# Nanobody edits against a Gossypium thioredoxin domain-containing protein

The target is a thioredoxin domain-containing protein from Gossypium.

Target sequence: MKIRGIYSSKTINSMELYIKTFPNIPKIQPKVTSFHRATTKRKRMGNKASTAKIIEMQSASQWRAQLEASKQSNKLLVIDFSATWCGPCKWMEPVIEEYANLYADVEFIKIDVDTLEDVARQFKVEAMPTFVLVKKGKEICRLVGAKKTELQKLIEKHRFDN

Starting nanobody, numbered sequentially along the chain: EVQLVESGGGLVQPGGSLRLSCAASGFTDDDYFMSWVRQAPGKGLEWIGTIGDDGRTWYNPSLKSLVTISRDNSKNTLYLQMNSLRAEDTATYYCAADENGVMIRLRPVADYWGQGTTVTVSS

In silico complex, binder last:
Amino acid sequence: MKIRGIYSSKTINSMELYIKTFPNIPKIQPKVTSFHRATTKRKRMGNKASTAKIIEMQSASQWRAQLEASKQSNKLLVIDFSATWCGPCKWMEPVIEEYANLYADVEFIKIDVDTLEDVARQFKVEAMPTFVLVKKGKEICRLVGAKKTELQKLIEKHRFDN
Amino acid sequence: EVQLVESGGGLVQPGGSLRLSCAASGFTDDDYFMSWVRQAPGKGLEWIGTIGDDGRTWYNPSLKSLVTISRDNSKNTLYLQMNSLRAEDTATYYCAADENGVMIRLRPVADYWGQGTTVTVSS
Repeated sequence: MKIRGIYSSKTINSMELYIKTFPNIPKIQPKVTSFHRATTKRKRMGNKASTAKIIEMQSASQWRAQLEASKQSNKLLVIDFSATWCGPCKWMEPVIEEYANLYADVEFIKIDVDTLEDVARQFKVEAMPTFVLVKKGKEICRLVGAKKTELQKLIEKHRFDN
Repeated sequence: EVQLVESGGGLVQPGGSLRLSCAASGFTDDDYFMSWVRQAPGKGLEWIGTIGDDGRTWYNPSLKSLVTISRDNSKNTLYLQMNSLRAEDTATYYCAADENGVMIRLRPVADYWGQGTTVTVSS
């Protein structure tokens, strides 16, 4: 059975149908991989702060402050919902760094869905990567998937809308 | 119609090496992610690694030193090189492809799956 992907919010629905029609694809071991990494390494938390232009949320309180700041601002906010075990998310990291450098008038933040699980749930993030675009504290659109060109088009479209 | 066909499985001795292939056909463009996934008898699926259309790779950290994934874009073929094989590497190995680069709730998502090739590591 084959499913041709759609590149919008309707793509999520197609992927859900795809999962339901393939029998017994068990969870791959992202949880076990994450557990093994944490258990085996016992290292410091993830990376240092991202580049100066990308801010990774470390707590729910930091996230709430960011959302409140967005309500007081006309800047476009781009939220990258990601996970350390997500290969396509890692593929997108240098792309997001490039866009953060190109679009100094846009705010970029990153939310690890395992670290801030409640925030990811509030946004109903079911797939990674998911990019949520926010203005004045409200979601205006989103993009699901590691789609470099599509993300750039959305940022360009909305960075100047009032 | 998209098809993925794995090959290269078989019996190999412990300590040996094996290269698996996955022939892909029917894609309308080149911008898709390809992955290797395996399932040992009686176990769940284990993600091995993923390669993008630009050749960048990402591996399961527990397997990174044992495997190499590569891709020949001119032949639409994905490869898995495995070295220093042990009995615990006995599994069915699947090739998968995803045009959207998506993982859902700590699970990889793939639009297309092959039927698998079996690797048996035994003396």

All structures and binding outcomes here are computational predictions, not measurements.

## CDR contacts around target Trp85 and Trp91

Variant 1 makes two CDR3 edits, Glu99Arg and Leu106Ile. Glu99 has no stable target contact, while Leu106 rests against target Trp85. The variant underperforms the starting design in silico, so that design remains the reference, the best so far. No reliable pose emerges to show whether the charge reversal or the altered branching is responsible.

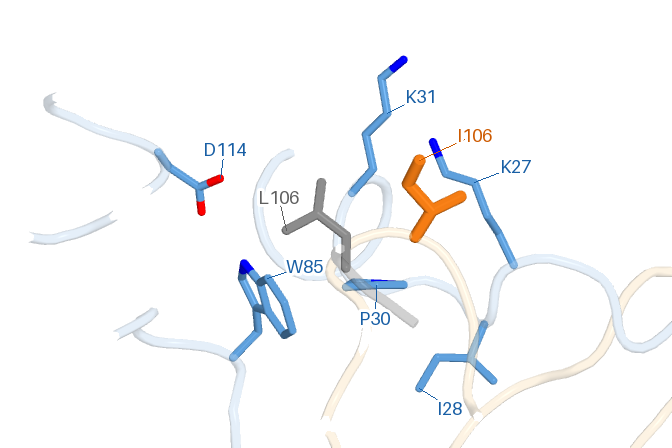
Leu106Ile is overlaid on the earlier pose near target Trp85, with the old side chain gray, the new one orange and target residues blue. Each close-up shows one of several predicted models, with close polar atoms joined by dashes; some don't hold up in repeat predictions, and the text doesn't count them.

Variant 2 combines Gly52His in CDR2 with Arg105Gly in CDR3. Gly52 has no consistent partner, and Arg105 only grazes target Trp85, Val125 and Met128. The calculation favors the pair, which becomes the reference. His52 packs against and hydrogen-bonds to target Trp91, while Gly105 skims Trp85. The new Trp91 contact may outweigh the packing that binder Val102 loses with target Ala127 as the pose shifts, though removing the bulky arginine could also help.

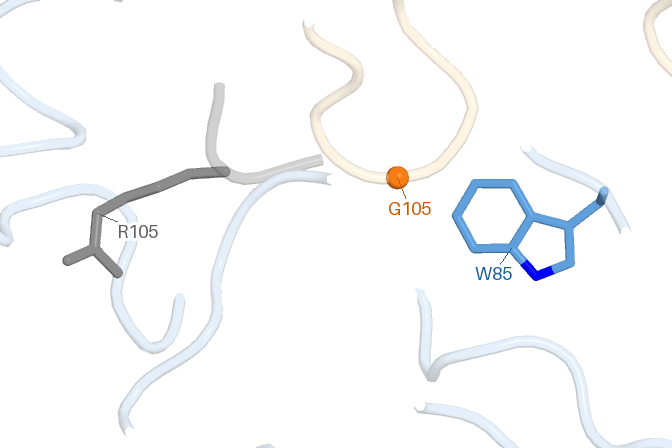
Arg105Gly is shown beside target Trp85.

Variant 3 introduces His52Gln and Asn100Tyr. His52 engages target Trp91, while Asn100 in CDR3 shares a backbone hydrogen bond with target Ala146 and lies against Lys147. This is a poorer predicted binder and is dropped. Its pose is uncertain, so losing the histidine ring and crowding by tyrosine are only possible explanations.

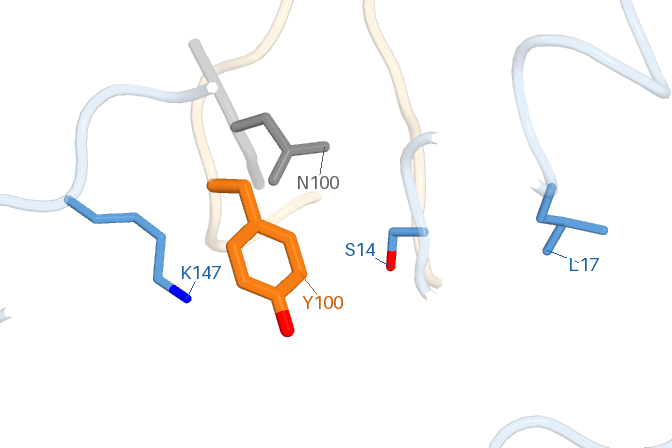
Asn100Tyr appears with target Ser14, Leu17 and Lys147.

Variant 4 carries Phe33Trp in CDR1 and Arg56Ser in CDR2. Phe33 contacts target Pro88, Trp91 and Ala146, and Arg56 also leans on Trp91. It outperforms the reference in silico and replaces it. In a shifted pose, Trp33 retains target Pro88 and Trp91, Ser56 has no steady partner, and binder His52 loses its hydrogen bond. The broader indole may cover this nonpolar patch better, but the contacts alone do not explain the gain.

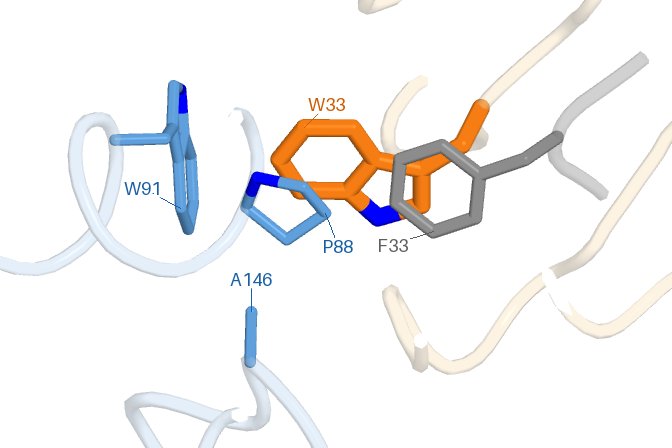
Phe33Trp is shown with target Pro88, Trp91 and Ala146.

## CDR3 along target Val144 to Lys147

Variant 5 makes Asn100Asp, Leu106Ile and Arg107His. Asn100 hydrogen-bonds to target Ala146 and Lys147, Leu106 packs against target Ser9 and Trp85, and Arg107 brushes target Ser14. Predicted affinity is about unchanged, and the reference stays. In a different pose, Asp100 forms salt bridges with target Lys10 and Lys147, and His107 meets target Tyr18. Ile106 barely reaches target Trp85, which may offset those gains.

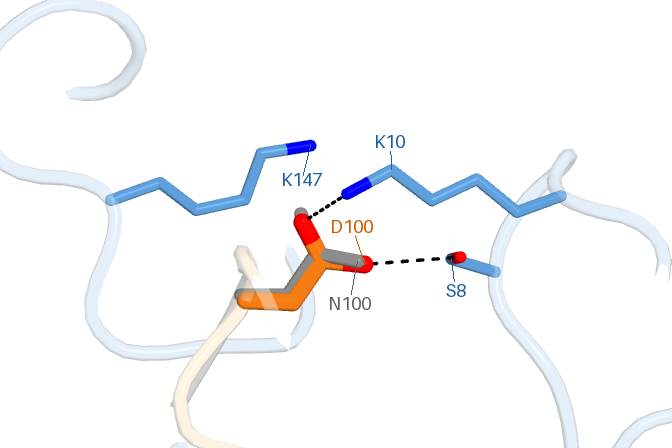
Asn100Asp appears with target Ser8, Lys10 and Lys147.

Variant 6 pairs Val102Ile with Leu106Gly. Val102 sits against target Val144, and Leu106 against target Ser9 and Trp85. The calculation shows no clear preference, so neither edit is kept. The nanobody docks differently, with Ile102 reaching target Gly145 as well as Val144, and Gly106 only grazing target Trp85. Added packing at one site plausibly balances its loss at the other.

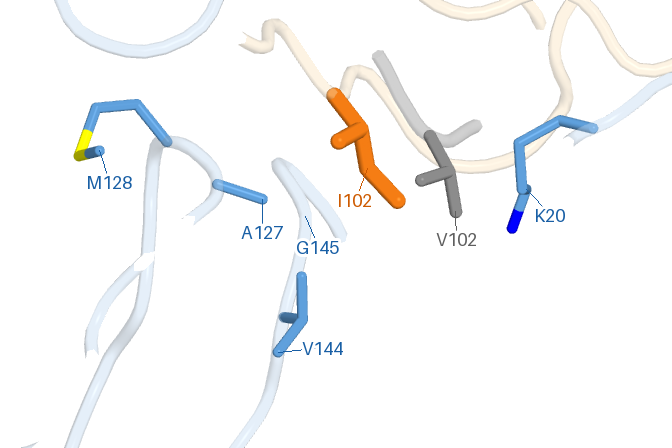
Val102Ile is shown near target Ala127, Met128, Val144 and Gly145.

Variant 7 combines Asp54Thr, Asn100Asp and Val102Tyr. Asp54 in CDR2 hydrogen-bonds to target Trp91, Asn100 bonds to target Ala146 and Lys147, and Val102 touches target Val144. The set is strongly disfavored by the calculation and is discarded. No dependable pose is available. Since Asp100 is tolerated in variant 5, the likelier causes are loss of the carboxylate at 54 or an oversized ring at 102.

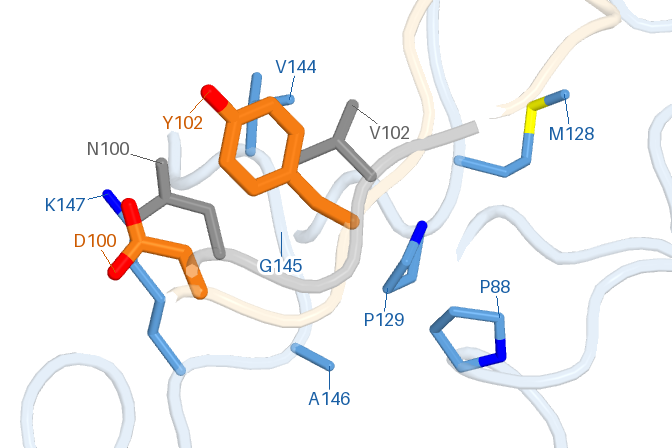
Val102Tyr and Asn100Asp are overlaid on the earlier pose near target Val144 to Lys147.

## The surface around target Trp85 to Pro88

Variant 8 introduces Trp58Phe in CDR2 and Val109Ala in CDR3. Trp58 covers target Gly87 and Trp91, whereas Val109 has no regular contact. The result is a better predicted binder and the new reference. Phe58 keeps both partners in a different pose, and Ala109 lightly touches target Tyr7. The smaller side chains may let the nanobody settle more comfortably, although neither edit is isolated.

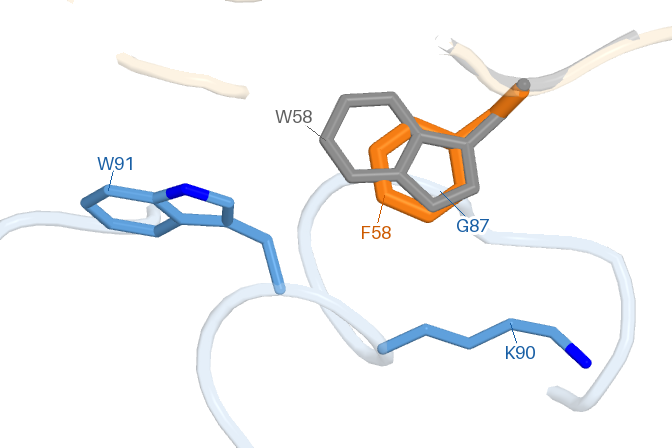
Trp58Phe appears with target Gly87, Lys90 and Trp91.

Variant 9 makes Val102Met and Met103Ala in CDR3. Val102 contacts target Val144, while Met103 lies across target Trp85, Cys86 and Pro88 and bonds through its backbone to Met128. The edits are expected to reduce affinity and are not retained. Ala103 preserves the backbone bond but packs only against target Cys86. Lost nonpolar coverage probably outweighs the shifted pose's new contacts, Met102 with target Ala127 and Leu106 with target Ile25.

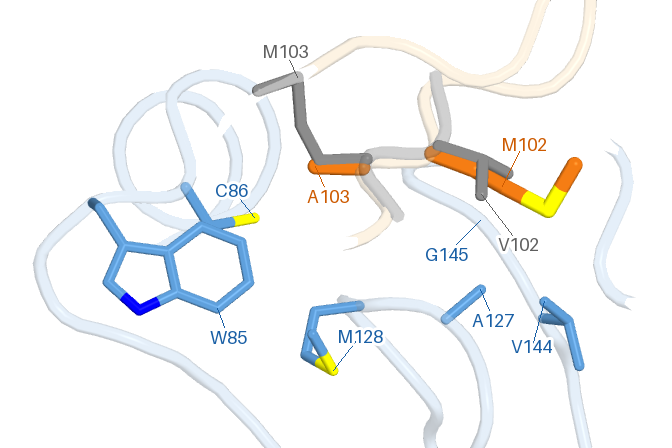
Met103Ala and Val102Met are shown with target Trp85, Cys86, Ala127, Met128 and Val144.

Variant 10 edits the same methionine with Met103Leu and adds Arg107Phe, where the arginine now lacks a stable partner. It underperforms in silico, leaving the reference in place. The pose shifts, yet Leu103 keeps all of methionine's partners and Phe107 gains target Tyr18. These contacts do not explain the loss, though flexible, unbranched methionine may fit this surface more closely.

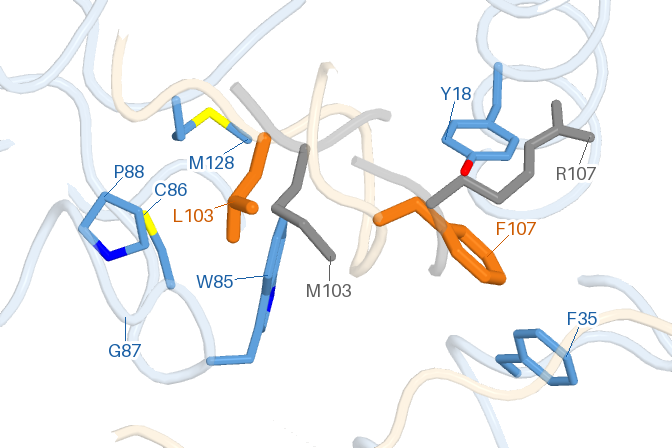
Met103Leu and Arg107Phe appear with target Tyr18, Trp85, Cys86 and Pro88.

## CDR3 and CDR2 near target Glu126, Trp91 and Lys147

Variant 11 carries Gly105Ile, Arg107Lys and Tyr112Glu, all in CDR3. Gly105 skims target Trp85, Arg107 is unengaged, and Tyr112 rests on target Lys2. It is a far poorer predicted binder and is set aside. Ile105 packs against target Val125, Glu126 and Met128 and bonds to the Glu126 backbone, Lys107 grazes target Phe22, and Glu112 loses contact. Binder framework residue Trp47 gains packing, but the bonds from Asp54 to target Trp91 and from Asn100 to target Ala146 disappear. A side chain at 105 may pull the nanobody off these anchors.

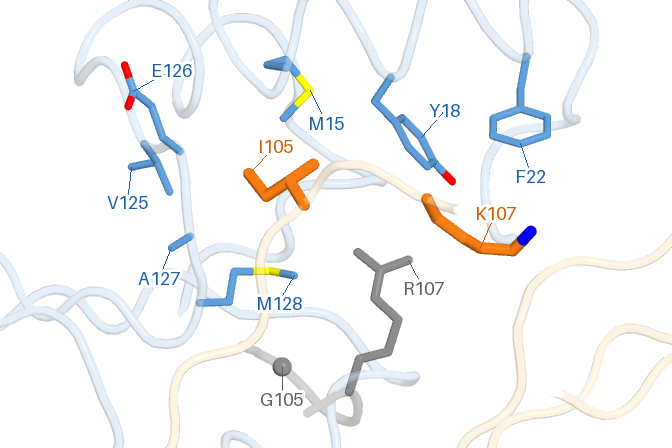
Gly105Ile and Arg107Lys are shown with target Phe22, Val125, Glu126 and Met128.

Variant 12 combines Asp54Leu and Asn100Glu, replacing residues that hydrogen-bond to target Trp91 and Lys147, respectively. The pair is expected to reduce affinity sharply, and the reference stands. Leu54 makes no lasting contact, and binder Phe58 slips off target Trp91. Glu100 keeps the backbone bond to target Ala146 but does not bond to Lys147, perhaps being too long. As in variant 7, a large loss accompanies removal of Asp54, suggesting that its hydrogen bond matters.

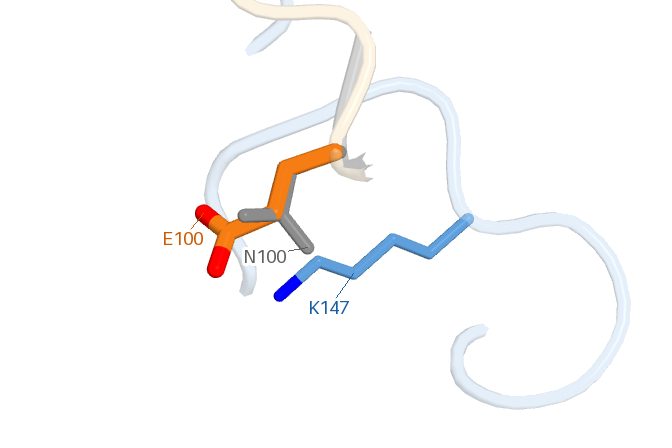
Asn100Glu appears beside target Lys147.

Variant 13 makes Ser56Gly, Ile104Phe and Leu106Asp. Ser56 brushes target Trp91, Ile104 contacts target Tyr7, and Leu106 nestles against target Val32, Thr33 and Trp85. The calculation disfavors the set, which is dropped. As the pose shifts, Gly56 disengages, Phe104 meets target Ala127, and Asp106 hardly reaches target Trp85. Placing a charge against a largely nonpolar patch is a plausible cost.

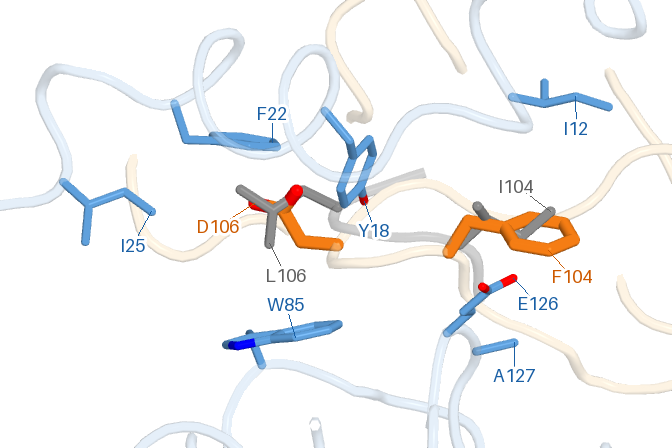
Ile104Phe and Leu106Asp are shown near target Trp85, Glu126 and Ala127.

Variant 14 pairs Asn100Ser with Val102Ile, where Asn100 bonds to target Ala146 and Lys147 and Val102 touches target Val144. It performs about as well as the reference in silico and is not adopted. Ser100 keeps the backbone bond but loses target Lys147, while Ile102 adds target Gly145. The two effects may cancel.

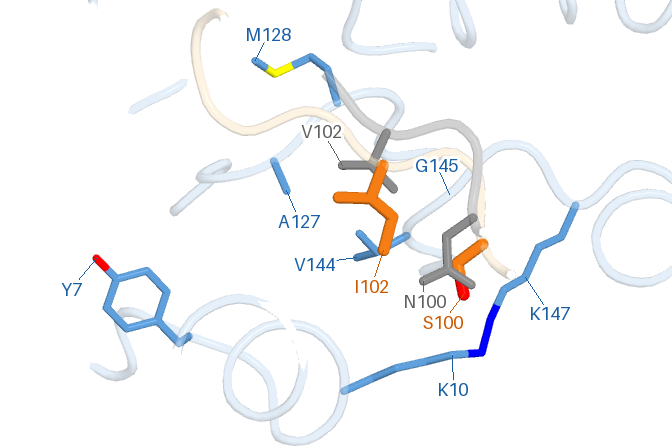
Val102Ile and Asn100Ser appear with target Val144, Gly145 and Lys147.

Variant 15 brings together Asn100Asp, Val102Ile and Arg107Leu. Asn100 and Val102 have the contacts just described, and Arg107 has no steady partner. The combination outperforms the reference in silico and is carried forward. Asp100 keeps its backbone bond and forms a salt bridge with target Lys147, Ile102 spans target Val144 and Gly145, and Leu107 lies against target Tyr18. Charge pairing and nonpolar packing may add up here because, unlike in variants 5, 6 and 14, neither binder Leu106 nor the contact with target Lys147 is given up.

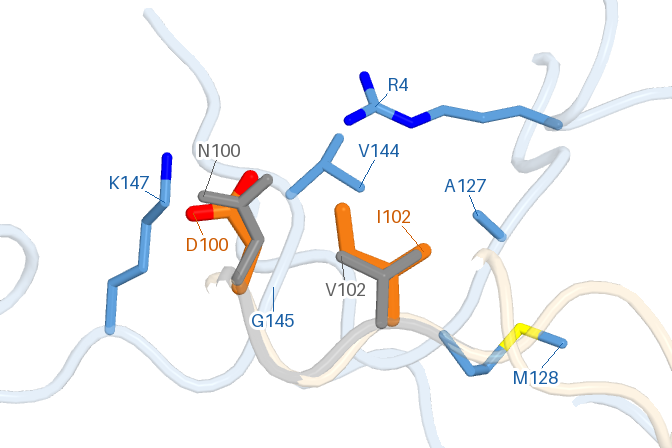
Asn100Asp and Val102Ile are shown with target Val144, Gly145 and Lys147.

## The rim at target Glu126 and Ala127

Variant 16 introduces Asp29Phe in CDR1 with Glu99Lys and Ile104Lys in CDR3. Asp29 and Glu99 make no stable contact, and Ile104 only skirts target Glu126 and Ala127. The edits are expected to enhance affinity, and all three enter the reference. The pose shifts, but contacts at these positions are unchanged and do not explain the gain. Longer-range attraction between Lys104 and target Glu126 is one possibility.

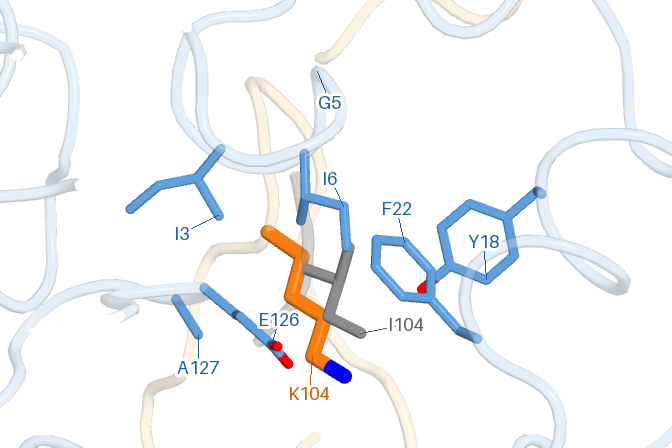
Ile104Lys appears near target Glu126 and Ala127.

Variant 17 makes Phe58Tyr, Lys104Arg and Gly105Ala. Phe58 packs against target Gly87, Lys90 and Trp91, Lys104 grazes target Glu126 and Ala127, and Gly105 skims target Trp85. The variant underperforms by a wide margin in silico and is discarded. Tyr58 bonds to the target Lys90 backbone but leaves Gly87, and Arg104 remains peripheral. Ala105 bonds to the target Glu126 backbone, while binder Trp113 moves from target Tyr18 to Ile25. The parallel with variant 11 suggests that replacing Gly105 repositions the loop unfavorably, though Tyr58 may contribute.

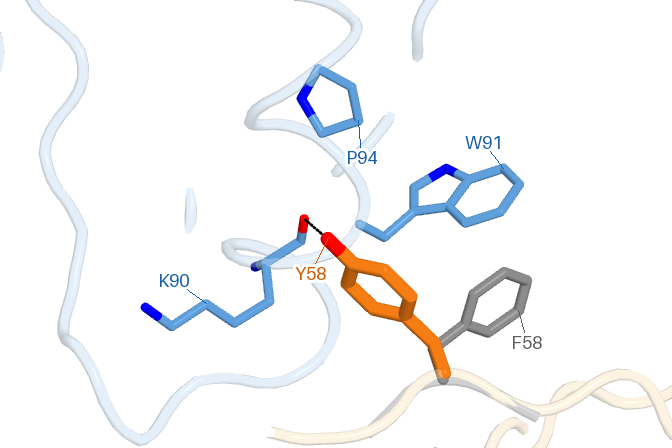
Phe58Tyr is shown with target Lys90, Trp91 and Pro94.

Variant 18 combines Asp53Trp in CDR2 with Lys104Met. Asp53 has no consistent partner, and Lys104 lightly touches target Glu126 and Ala127. Predicted binding is essentially level, so the reference holds. Met104 packs against target Ala127 and Trp53 stays unengaged, suggesting that extra nonpolar surface at these edges offers little.

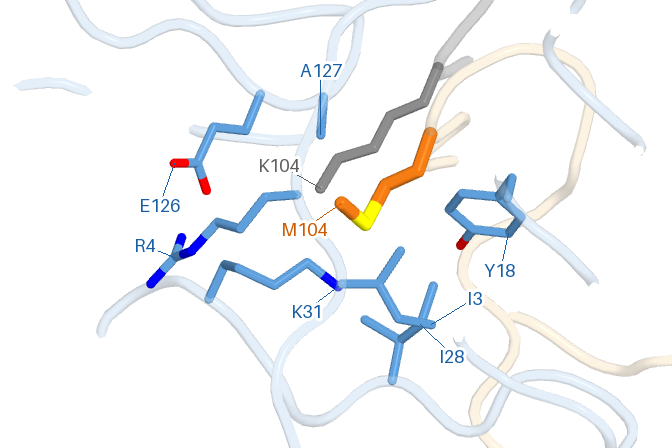
Lys104Met appears with target Tyr18, Glu126 and Ala127.

## The interface as a whole

Variant 16 is the best design overall, a far better predicted binder than the start, with a confidently modelled interface. It carries Asp29Phe, Phe33Trp, Gly52His, Arg56Ser, Trp58Phe, Glu99Lys, Asn100Asp, Val102Ile, Ile104Lys, Arg105Gly, Arg107Leu and Val109Ala.

Its sequence: EVQLVESGGGLVQPGGSLRLSCAASGFTFDDYWMSWVRQAPGKGLEWIGTIHDDGSTFYNPSLKSLVTISRDNSKNTLYLQMNSLRAEDTATYYCAADKDGIMKGLLPAADYWGQGTTVTVSS

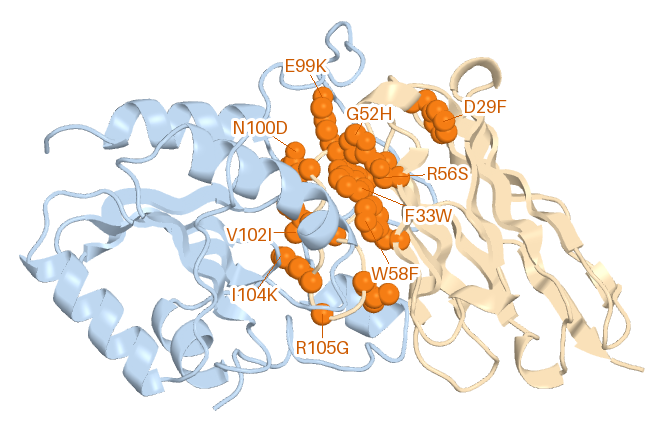
The whole complex shows the target in pale blue and the nanobody in pale orange, with side chains that differ from the start as orange spheres.

The predictions favor a binder that surrounds target Trp91 with the rings of Trp33, His52 and Phe58 and a hydrogen bond from Asp54. In CDR3, they favor backbone bonds from positions 100 and 101 to target Ala146, a short acidic side chain at 100 for target Lys147, and isoleucine at 102 over target Val144 and Gly145. Methionine is preferred at 103, covering target Trp85, Cys86 and Pro88 while its backbone bonds to Met128. Leucines at 106 and 107 suit target Trp85 and Tyr18, respectively, and binder Pro108 and Trp113 also hold that tyrosine.

The calculations most strongly disfavor variants that replace Asp54 or Gly105, and also disfavor those that replace Met103 or put aspartate at 106. Because every variant combines edits, these preferences for individual positions remain inferences.